Side-chain replacements in an antibody Fv against a DUF4250 protein

A phenylalanine on a helix near the target's N-terminus is the most distinctive residue of this site, and all three VH loops of the starting antibody gather around it. Nearby, a second helix and the loop that follows it present a lysine and an arginine. The target is a DUF4250 domain-containing protein from Gammaproteobacteria. All structures and effects described here come from computation, not from experiment.

Target sequence: MELEHPEHLNPFILLGIVNEKLRLTCNSLDQLADEMDMSKQEIESQLHKIRFHYQPLNNQFVQD

Starting design: VH: QVQLVQSGAEVKKPGSSVKVSCKASGYTSNIFTVHWVRQAPGQGLEWMGEISLFFGRIDYNQRFKGRVTITADESTSTAYMELSSLRSEDTAVYYCARTQYSDDDDIEIWGQGTLVTVSS VL: DIVMTQTPLSLSVTPGQPASISCRSSQSVQENGGTAFLHWYLQKPGQSPQLLIYEASKRASGVPDRFSGSGSGTDFTLKISRVEAEDVGVYYCMQSHTTPDTFGQGTKLEIK

Predicted complex (target, then binder):
């Protein structure tokens, strides 16, 4: 799959990608944003649509 | 294009329950959220809750204090909302709405509404 | 619950003239520096609501560009640059930032 517009990904699919990267290679939301070439606000806004938010303690997006 | 077709109008007695169906016709996707919104006669809109079918996640408006049950049957592309312990103030048009996520923008489609009348 | 307050509650507009509707929330409906989860709906007489504007300023598919939304934080505005007869109905703002989702009281738009 070609990731031309990751900010346009379905938020359910984006959640899986984002949490995998946060588990394996990214230590923070800032580092994740840099790796994905997306702003933190874009990532957070997309996942908010499905009622998920970033939890710094776990370094994961979790259900509200 | 997807259309949402709701079950027909109902007349109910206080203390009973009603179950409204919302069937998607036409093209379906497995990645969407179904919302339930009601409107009492001459009044504004009130959000009742939602179901996100991909995860089976359900969120309720706490105002209804467990009187609302939202379910879905993926095999028939049908969502359901059941309201129990009906009161006269539950007389309203009940709408389902579906938010479908796409590559370019989000699409929101509403059902035609179901009038539920609660009277003695 | 986040209370959404619309002003005015009623508008009577001459065709071709602009209209403006304000929506204020009791708490911020915007992520820090990000998206505002504030949406605008139109309910035409005898119809189901339809989405007009989402995320404060994005027009839904098929919505004419005479409709625009703006605002941030707690203060939002829907504008119609030139009102047409088909714009008659009740306009609602709605927030999806914090559960439960909540609507404003509605603004009835009529043609004068």
């Amino acid at each position: 799959m070609e990731l031309e517009h990751p900010e346009h990904l379905n938020p359910f699919i984006l959640l899986g990608i984002v949490n995998e990267k946060l588990r394996l290679t990214c230590n923070s939301l800032d580092q994740l944003a840099d790796e994905m070439d997306m702003s933190k606000q874009e990532i957070e806004s997309q996942l908010h649509k499905i009622r998920f938010h970033y939890q710094p303690l776990n370094n994961q997006f979790v259900q509200d | 294009q997807v259309q949402l077709v709701q079950s027909g109008a109902e007349v109910k007695k206080p203390g009973s329950s009603v179950k409204v169906s919302c069937k998607a016709s036409g093209y379906t996707s497995n990645i969407f959220t179904v919302h339930w919104v009601r409107q009492a006669p001459g009044q504004g809109l009130e959000w009742m809750g939602e179901i996100s079918l991909f995860f089976g996640r359900i969120d309720y408006n706490q105002r209804f204090k467990g009187r609302v049950t939202i379910t879905a049957d993926e095999s028939t592309s049908t969502a359901y909302m059941e309201l129990s312990s009906l009161r006269s103030e539950d007389t309203a048009v009940y709408y389902c709405a579906r938010t479908q996520y796409s590559d370019d923008d989000d699409i929101e489609i509403w059902g035609q509404g179901t009038l539920v009348t609660v009277s003695s | 619950d986040i209370v959404m307050t619309q002003t005015p509650l009623s508008l009577s507009v001459t065709p071709g003239q602009p209209a403006s509707i304000s929506c204020r929330s009791s708490q911020s409906v915007q992520e820090n520096g990000g998206t505002a989860f504030l949406h605008w709906y139109l309910q035409k007489p005898g119809q189901s609501p339809q989405l007009l504007i989402y995320e404060a300023s994005k027009r839904a598919s098929g919505v004419p560009d005479r409709f625009s939304g703006s605002g941030s934080g707690t203060d939002f505005t829907l504008k119609i640059s030139r009102v047409e007869a088909e714009d008659v109905g009740v306009y609602y703002c709605m927030q999806s930032h914090t559960t439960p989702d909540t609507f404003g009281q509605g603004t009835k738009l009529e043609i004068k």

Numbering runs sequentially along each chain and follows no antibody scheme. Binder residues are marked VH or VL, and unmarked residues belong to the target. At the start, VH I31, VH S52, VH F54, VH F55 and VH Y101 surround the phenylalanine, F12. The lysine, K49, forms salt bridges with VH D106 and VL E55, as does the arginine, R51, with VH E50 and VL D101. Each mutant is built on the running best and compared with it.

The first mutant is VL T35Y, in CDR-L1, where the threonine hydrogen-bonds to target S45 through both backbone and side chain. Predicted affinity is higher, and the replacement is kept. The tyrosine retains the backbone bond, lies against S45, Q46 and K49, and hydrogen-bonds to Q46, while VL F37 gains contact with K49. The ring probably helps by covering helix surface that threonine is too short to reach.

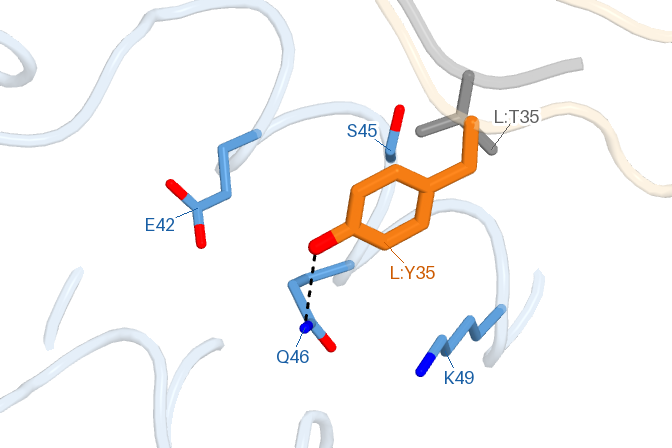
VL T35Y is shown with the old side chain in gray, the new one in orange, and target E42, S45, Q46 and K49 in blue. Dashes in these pictures mark polar contacts in a single prediction; the description keeps to bonds found in a majority of the models.

In the same loop, VL F37L replaces a ring that rests on S45, H48 and K49. The modelled interface deteriorates severely, so phenylalanine stays. No reliable binding arrangement emerges for this mutant, which leaves the leucine's contacts unknown. A reasonable inference is that the broad, flat ring seats the helix in a way that a smaller, branched hydrophobe cannot.

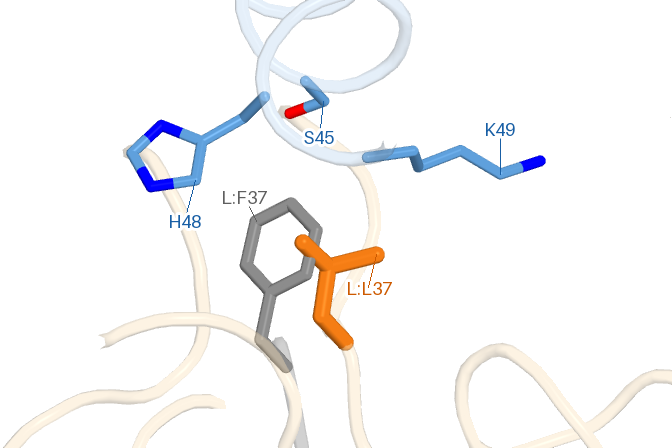
VL F37L is shown beside target S45, H48 and K49.

VH D103Q exchanges a CDR-H3 aspartate, which only grazes H8 in the running best, for a longer, neutral amide. Predicted affinity is about the same, and the replacement is not adopted. Glutamine makes equally slight contact, suggesting that the charge matters little here.

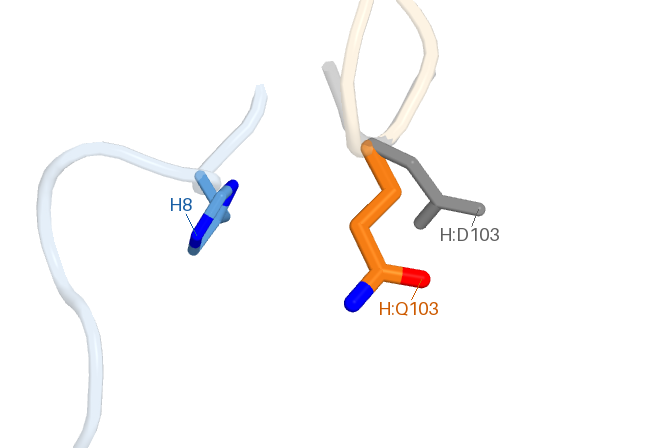
VH D103Q is shown near target H8.

VH D106E lengthens the CDR-H3 acid that pairs with K49 by one methylene group. The modelled interface is essentially as good as before, and aspartate is retained. Glutamate forms the same salt bridge, so the pairing seems to tolerate either length. Elsewhere, VH I31 loses touch with N10.

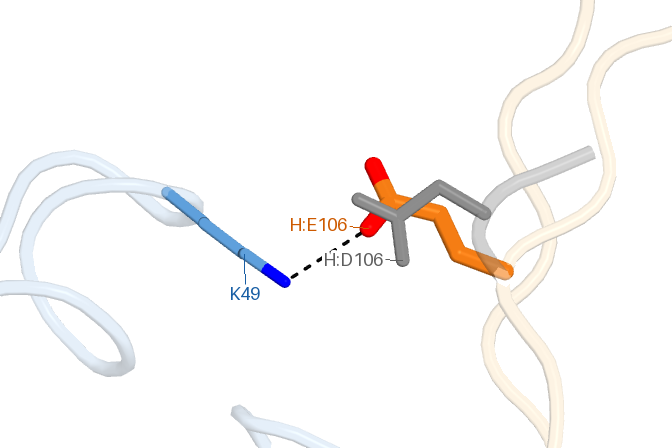
VH D106E is shown with target K49.

In CDR-H1, VH I31Y puts an aromatic ring in place of an isoleucine that contacts N10 and F12. This is predicted to stabilize the complex and is carried forward. Tyrosine keeps both neighbours and reaches I13, and this wider nonpolar coverage is the likely benefit. The surroundings adjust too: VH F55 meets I50 and VH D103 bonds to the N10 backbone, while VH S52 eases away from F12 and VL Y35 loses its bond to Q46.

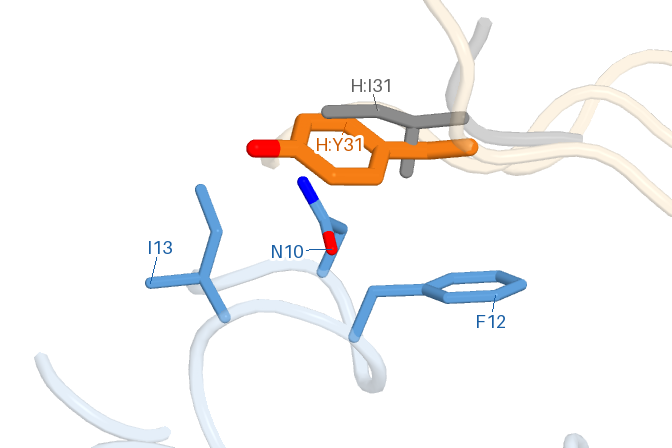
VH I31Y is shown with target N10, F12 and I13.

VH Y31Q + VL Y35F alters both new tyrosines, the first lying on N10, F12 and I13, the second along E42, S45, Q46 and K49. Predicted affinity is lower, and both tyrosines remain. Glutamine holds on to F12 alone, whereas phenylalanine keeps all but E42. Losing the VH ring therefore looks the more costly change, though the pair does not separate the two effects.

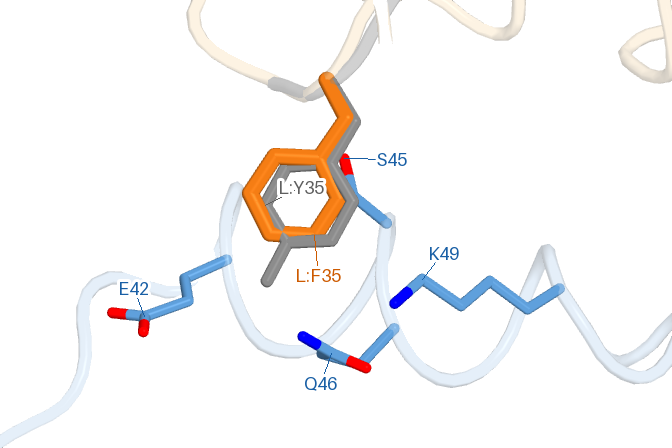
VL Y35F is shown alongside target E42, S45, Q46 and K49.

VH D106S + VL N32Y removes an acid paired with K49 and enlarges a CDR-L1 residue at the edge of Q41. The complex is predicted to be about as stable, and neither replacement is kept. Serine has no lasting target contact and the tyrosine stays peripheral, but VL Y35 regains its bond to Q46 and VL T99 meets R51. The salt bridge may be dispensable because VL E55 also pairs with K49, or these gains may offset its loss.

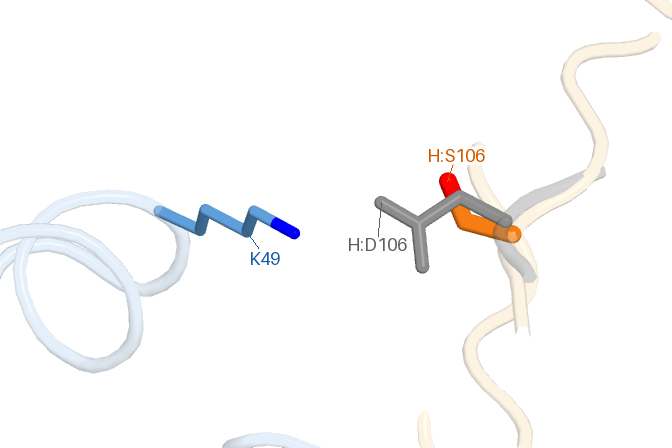
VH D106S is shown with target K49.

VH S52I + VL E31L makes two polar positions hydrophobic. The CDR-H2 serine only brushes F12, and the CDR-L1 glutamate has no consistent partner. The modelled interface improves, making this mutant the running best. Isoleucine fits against F12, I50 and R51, and leucine against S45 and H48. VH R57 lets go of R51, while VL T99 contacts it and VL Y35 bonds to Q46. Both new side chains plausibly bury underused surface, but neither can be credited alone.

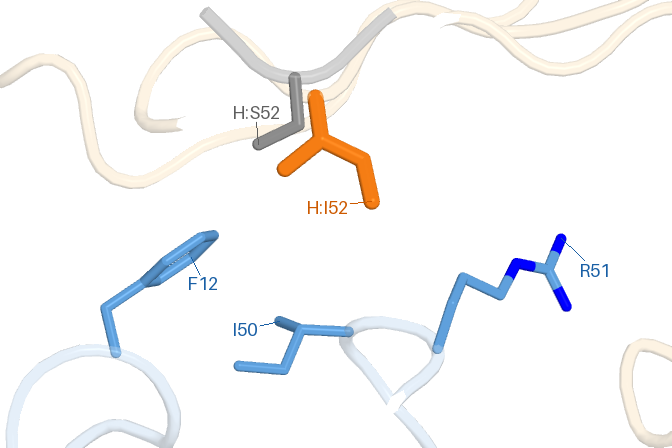
VH S52I is shown among target F12, I50 and R51.

VH F55W + VL G33H enlarges the CDR-H2 ring that sits on F12, L15, I50 and F52, and adds a side chain to a CDR-L1 glycine near Q41. The pair is predicted to destabilize the complex and is set aside. Tryptophan reaches the same residues as phenylalanine, and histidine merely skims K40, Q41 and E44. Although VH R57 recovers R51, VL Y35 loses Q46 and K49, so the added bulk may disturb how CDR-L1 lies on the helix.

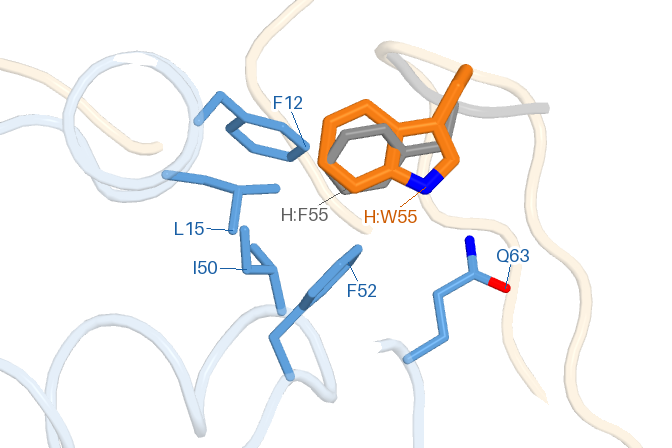
VH F55W is shown with target F12, L15, I50, F52 and Q63.

VH D103Q returns in the current background, where the aspartate lies more fully against H8. Predicted affinity hardly moves, and the running best stands. Glutamine makes the same contact, which again appears not to depend on charge.

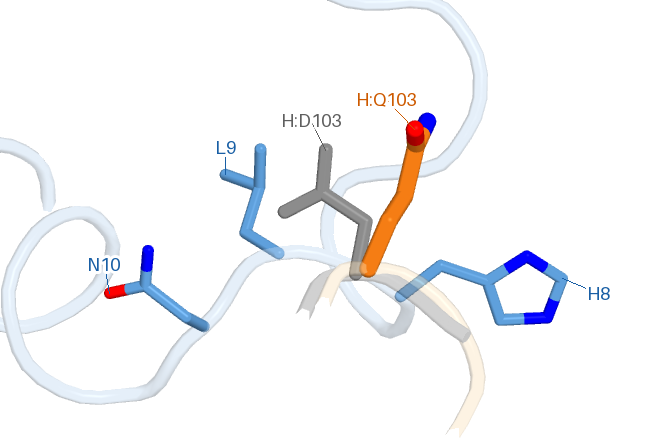
VH D103Q is shown beside target H8, L9 and N10.

VH Y101L + VL T99W changes both CDR3 loops. The tyrosine spans P11, F12, K49 and I50 and hydrogen-bonds to the K49 backbone, while the threonine touches R51. The modelled interface deteriorates, and the pair is dropped. Leucine misses I50 and cannot supply the hydrogen bond, and tryptophan finds no stable contact. The backbone bond from VL S96 to R51 also disappears. Either replacement could be responsible for this looser fit around K49 to R51.

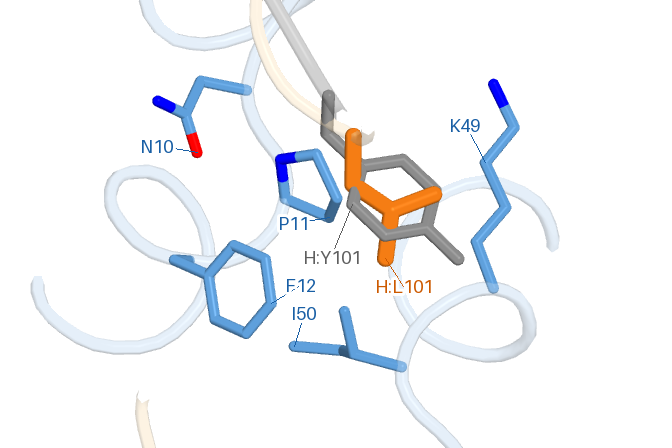
VH Y101L is shown with target N10, P11, F12, K49 and I50.

VH S102H + VH D103Q varies adjacent CDR-H3 residues, a serine at the margin of H8 and N10 and the aspartate resting on H8. No appreciable change in stability is predicted, so neither is taken forward. Histidine does not settle on the target and glutamine preserves the H8 contact, consistent with these side chains contributing little.

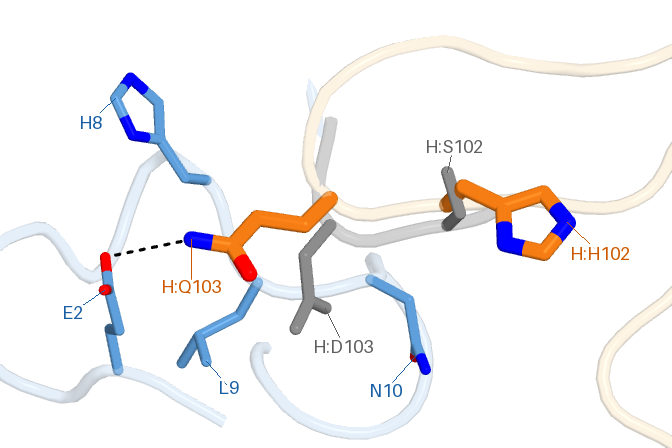
VH S102H + VH D103Q is shown near target E2, H8, L9 and N10.

VH Y31F removes only the hydroxyl from the ring covering N10, F12 and I13. Predicted affinity is much the same, and tyrosine stays. Phenylalanine gives up N10 but keeps F12 and I13. Together with the earlier gain over isoleucine, this points to the ring as the useful part of the residue.

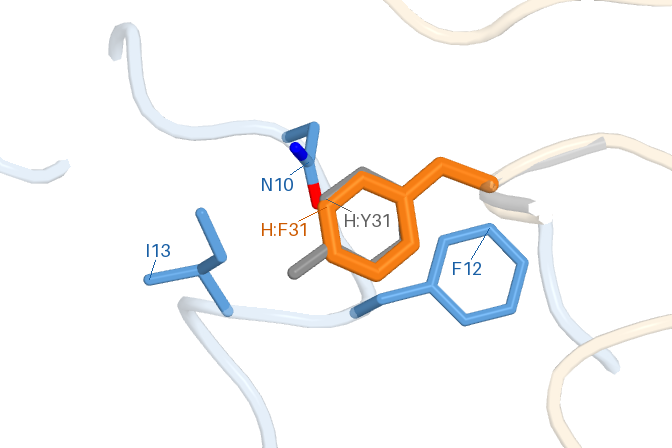
VH Y31F is shown with target N10, F12 and I13.

VH F55L + VL L31E shrinks the residue lying on F12, L15, I50 and F52, and restores glutamate where leucine meets S45 and H48. Predicted affinity is lower, so the running best is unchanged. VH L55 loses L15 and I50, and VL E31 scarcely reaches the helix. Reduced nonpolar burial at either site or both probably outweighs the return of VH R57 to R51.

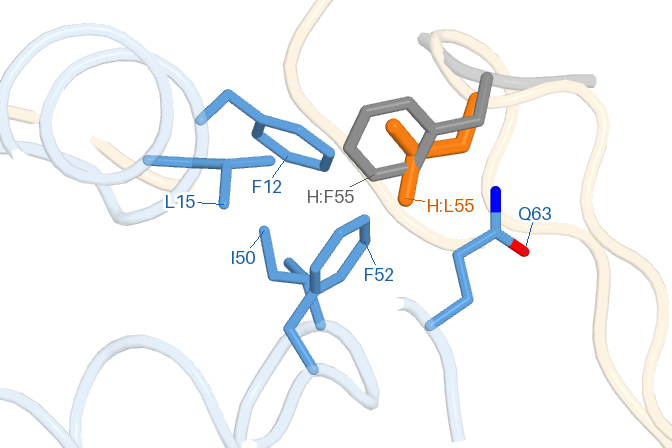
VH F55L is shown with target F12, L15, I50, F52 and Q63.

VH Y101D + VH S102L puts an acid in place of the tyrosine bridging P11 and F12 to K49 and I50, and a leucine in place of the serine near H8 and N10. This mutant is predicted to destabilize the complex and is not retained. Leucine picks up N10, but aspartate makes no persistent contact, and VH I52 loses I50. Both mutants lacking VH Y101 fare worse, which suggests that its ring matters, although each carries a second replacement.

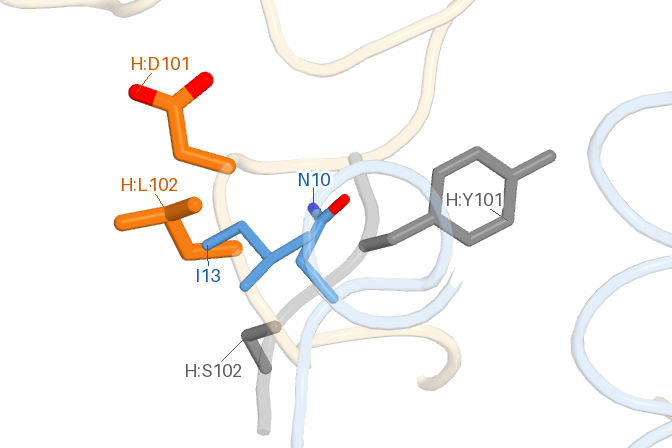
VH Y101D + VH S102L is shown with target N10 and I13, the old binder superimposed on the new pose.

VH F32A + VH D103G trims a CDR-H1 phenylalanine that hardly reaches F12 and removes the side chain lying on H8. The modelled interface improves, and both replacements enter the running best. Alanine remains marginal to F12, and glycine lightly touches H8, L9, N10 and Q46. The neighbouring VH D104, however, now rests against H8 and hydrogen-bonds to it, and VL Y35 shifts its packing from Q46 to E42. Glycine may let CDR-H3 bend in a way that aspartate and glutamine do not, but the alanine could also contribute.

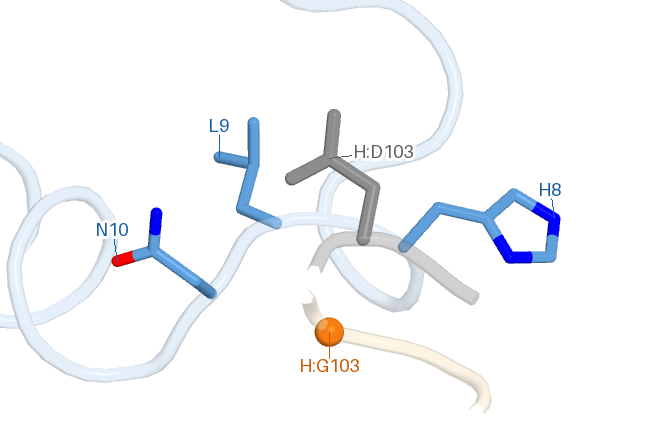
VH D103G is shown beside target H8, L9 and N10.

VL S96D introduces an acid at a CDR-L3 position whose backbone hydrogen-bonds to R51. Predicted affinity stays about level, and serine is kept. The backbone bond persists and no new salt bridge forms, perhaps because R51 already has acidic partners.

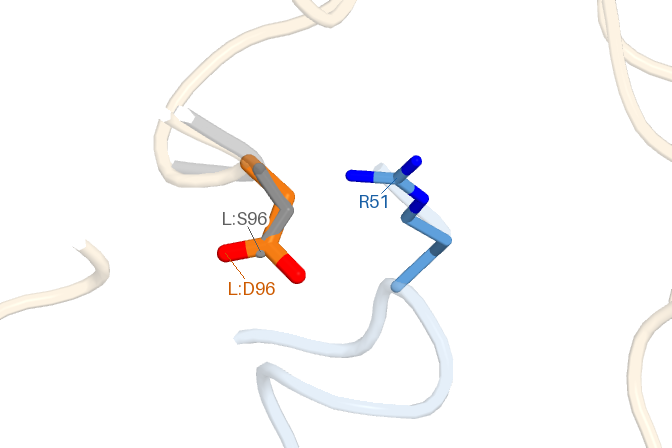
VL S96D is shown with target R51.

VH A32S + VL G34Q adds polar groups at two fringe positions, the alanine close to F12 and the glycine close to Q41 and S45. The modelled interface neither improves nor deteriorates noticeably, and the pair is left out. Serine stays marginal, while glutamine and VL N32 both contact Q41 and VH Y101 loses I50. The added contact at the rim may be worth little, or may be cancelled by that loss.

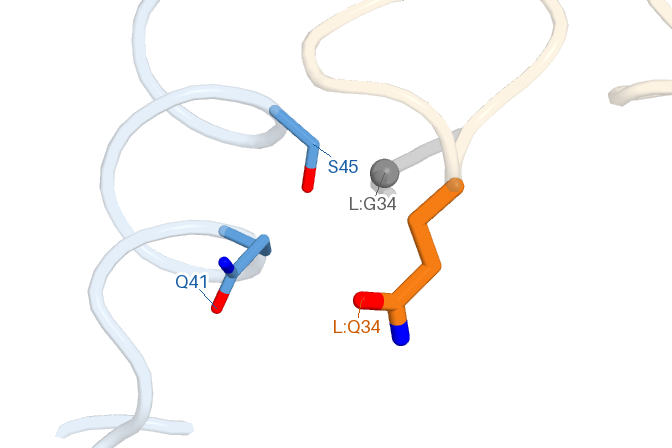
VL G34Q is shown near target Q41 and S45.

The best design overall carries VH I31Y + VH F32A + VH S52I + VH D103G + VL E31L + VL T35Y. Its predicted affinity is far higher than that of the start, and its interface is modelled with confidence.

Final design: VH: QVQLVQSGAEVKKPGSSVKVSCKASGYTSNYATVHWVRQAPGQGLEWMGEIILFFGRIDYNQRFKGRVTITADESTSTAYMELSSLRSEDTAVYYCARTQYSGDDDIEIWGQGTLVTVSS VL: DIVMTQTPLSLSVTPGQPASISCRSSQSVQLNGGYAFLHWYLQKPGQSPQLLIYEASKRASGVPDRFSGSGSGTDFTLKISRVEAEDVGVYYCMQSHTTPDTFGQGTKLEIK

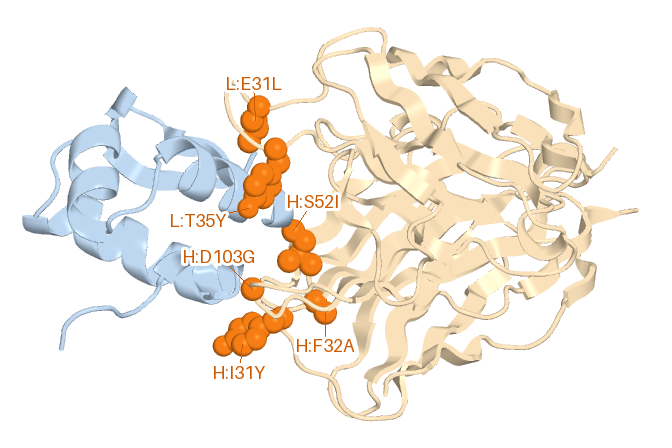
The whole final complex is shown with the target in pale blue, the binder in pale orange, and the side chains that differ from the start as orange spheres.

The predictions favor a binder that encloses target F12 and its nonpolar neighbours. That means tyrosine or phenylalanine at VH 31, isoleucine at VH 52, phenylalanines at VH 54 and VH 55, and a tyrosine at VH 101 reaching across to K49. Along the helix bearing S45, H48 and K49, they favor leucine at VL 31, tyrosine at VL 35 and especially phenylalanine at VL 37. Small residues at VH 32 and VH 103 are favored as a pair.

Acids meet the target's positive charges, with VH E50 and VL D101 at R51, and VL E55 and VH D106 at K49. Of these only VH D106 is varied, and it appears tolerant; the other acids, like VH F54, are supported by their modelled contacts alone. A further acid near R51 or larger side chains near Q41 bring no predicted gain in the mutants tried. The clearest thing to avoid is exchanging the VL F37 ring for leucine. On the evidence of paired replacements, the predictions also disfavor giving up the ring at VH 31 or VH 101, changing the size of VH F55, and placing an acid at VL 31.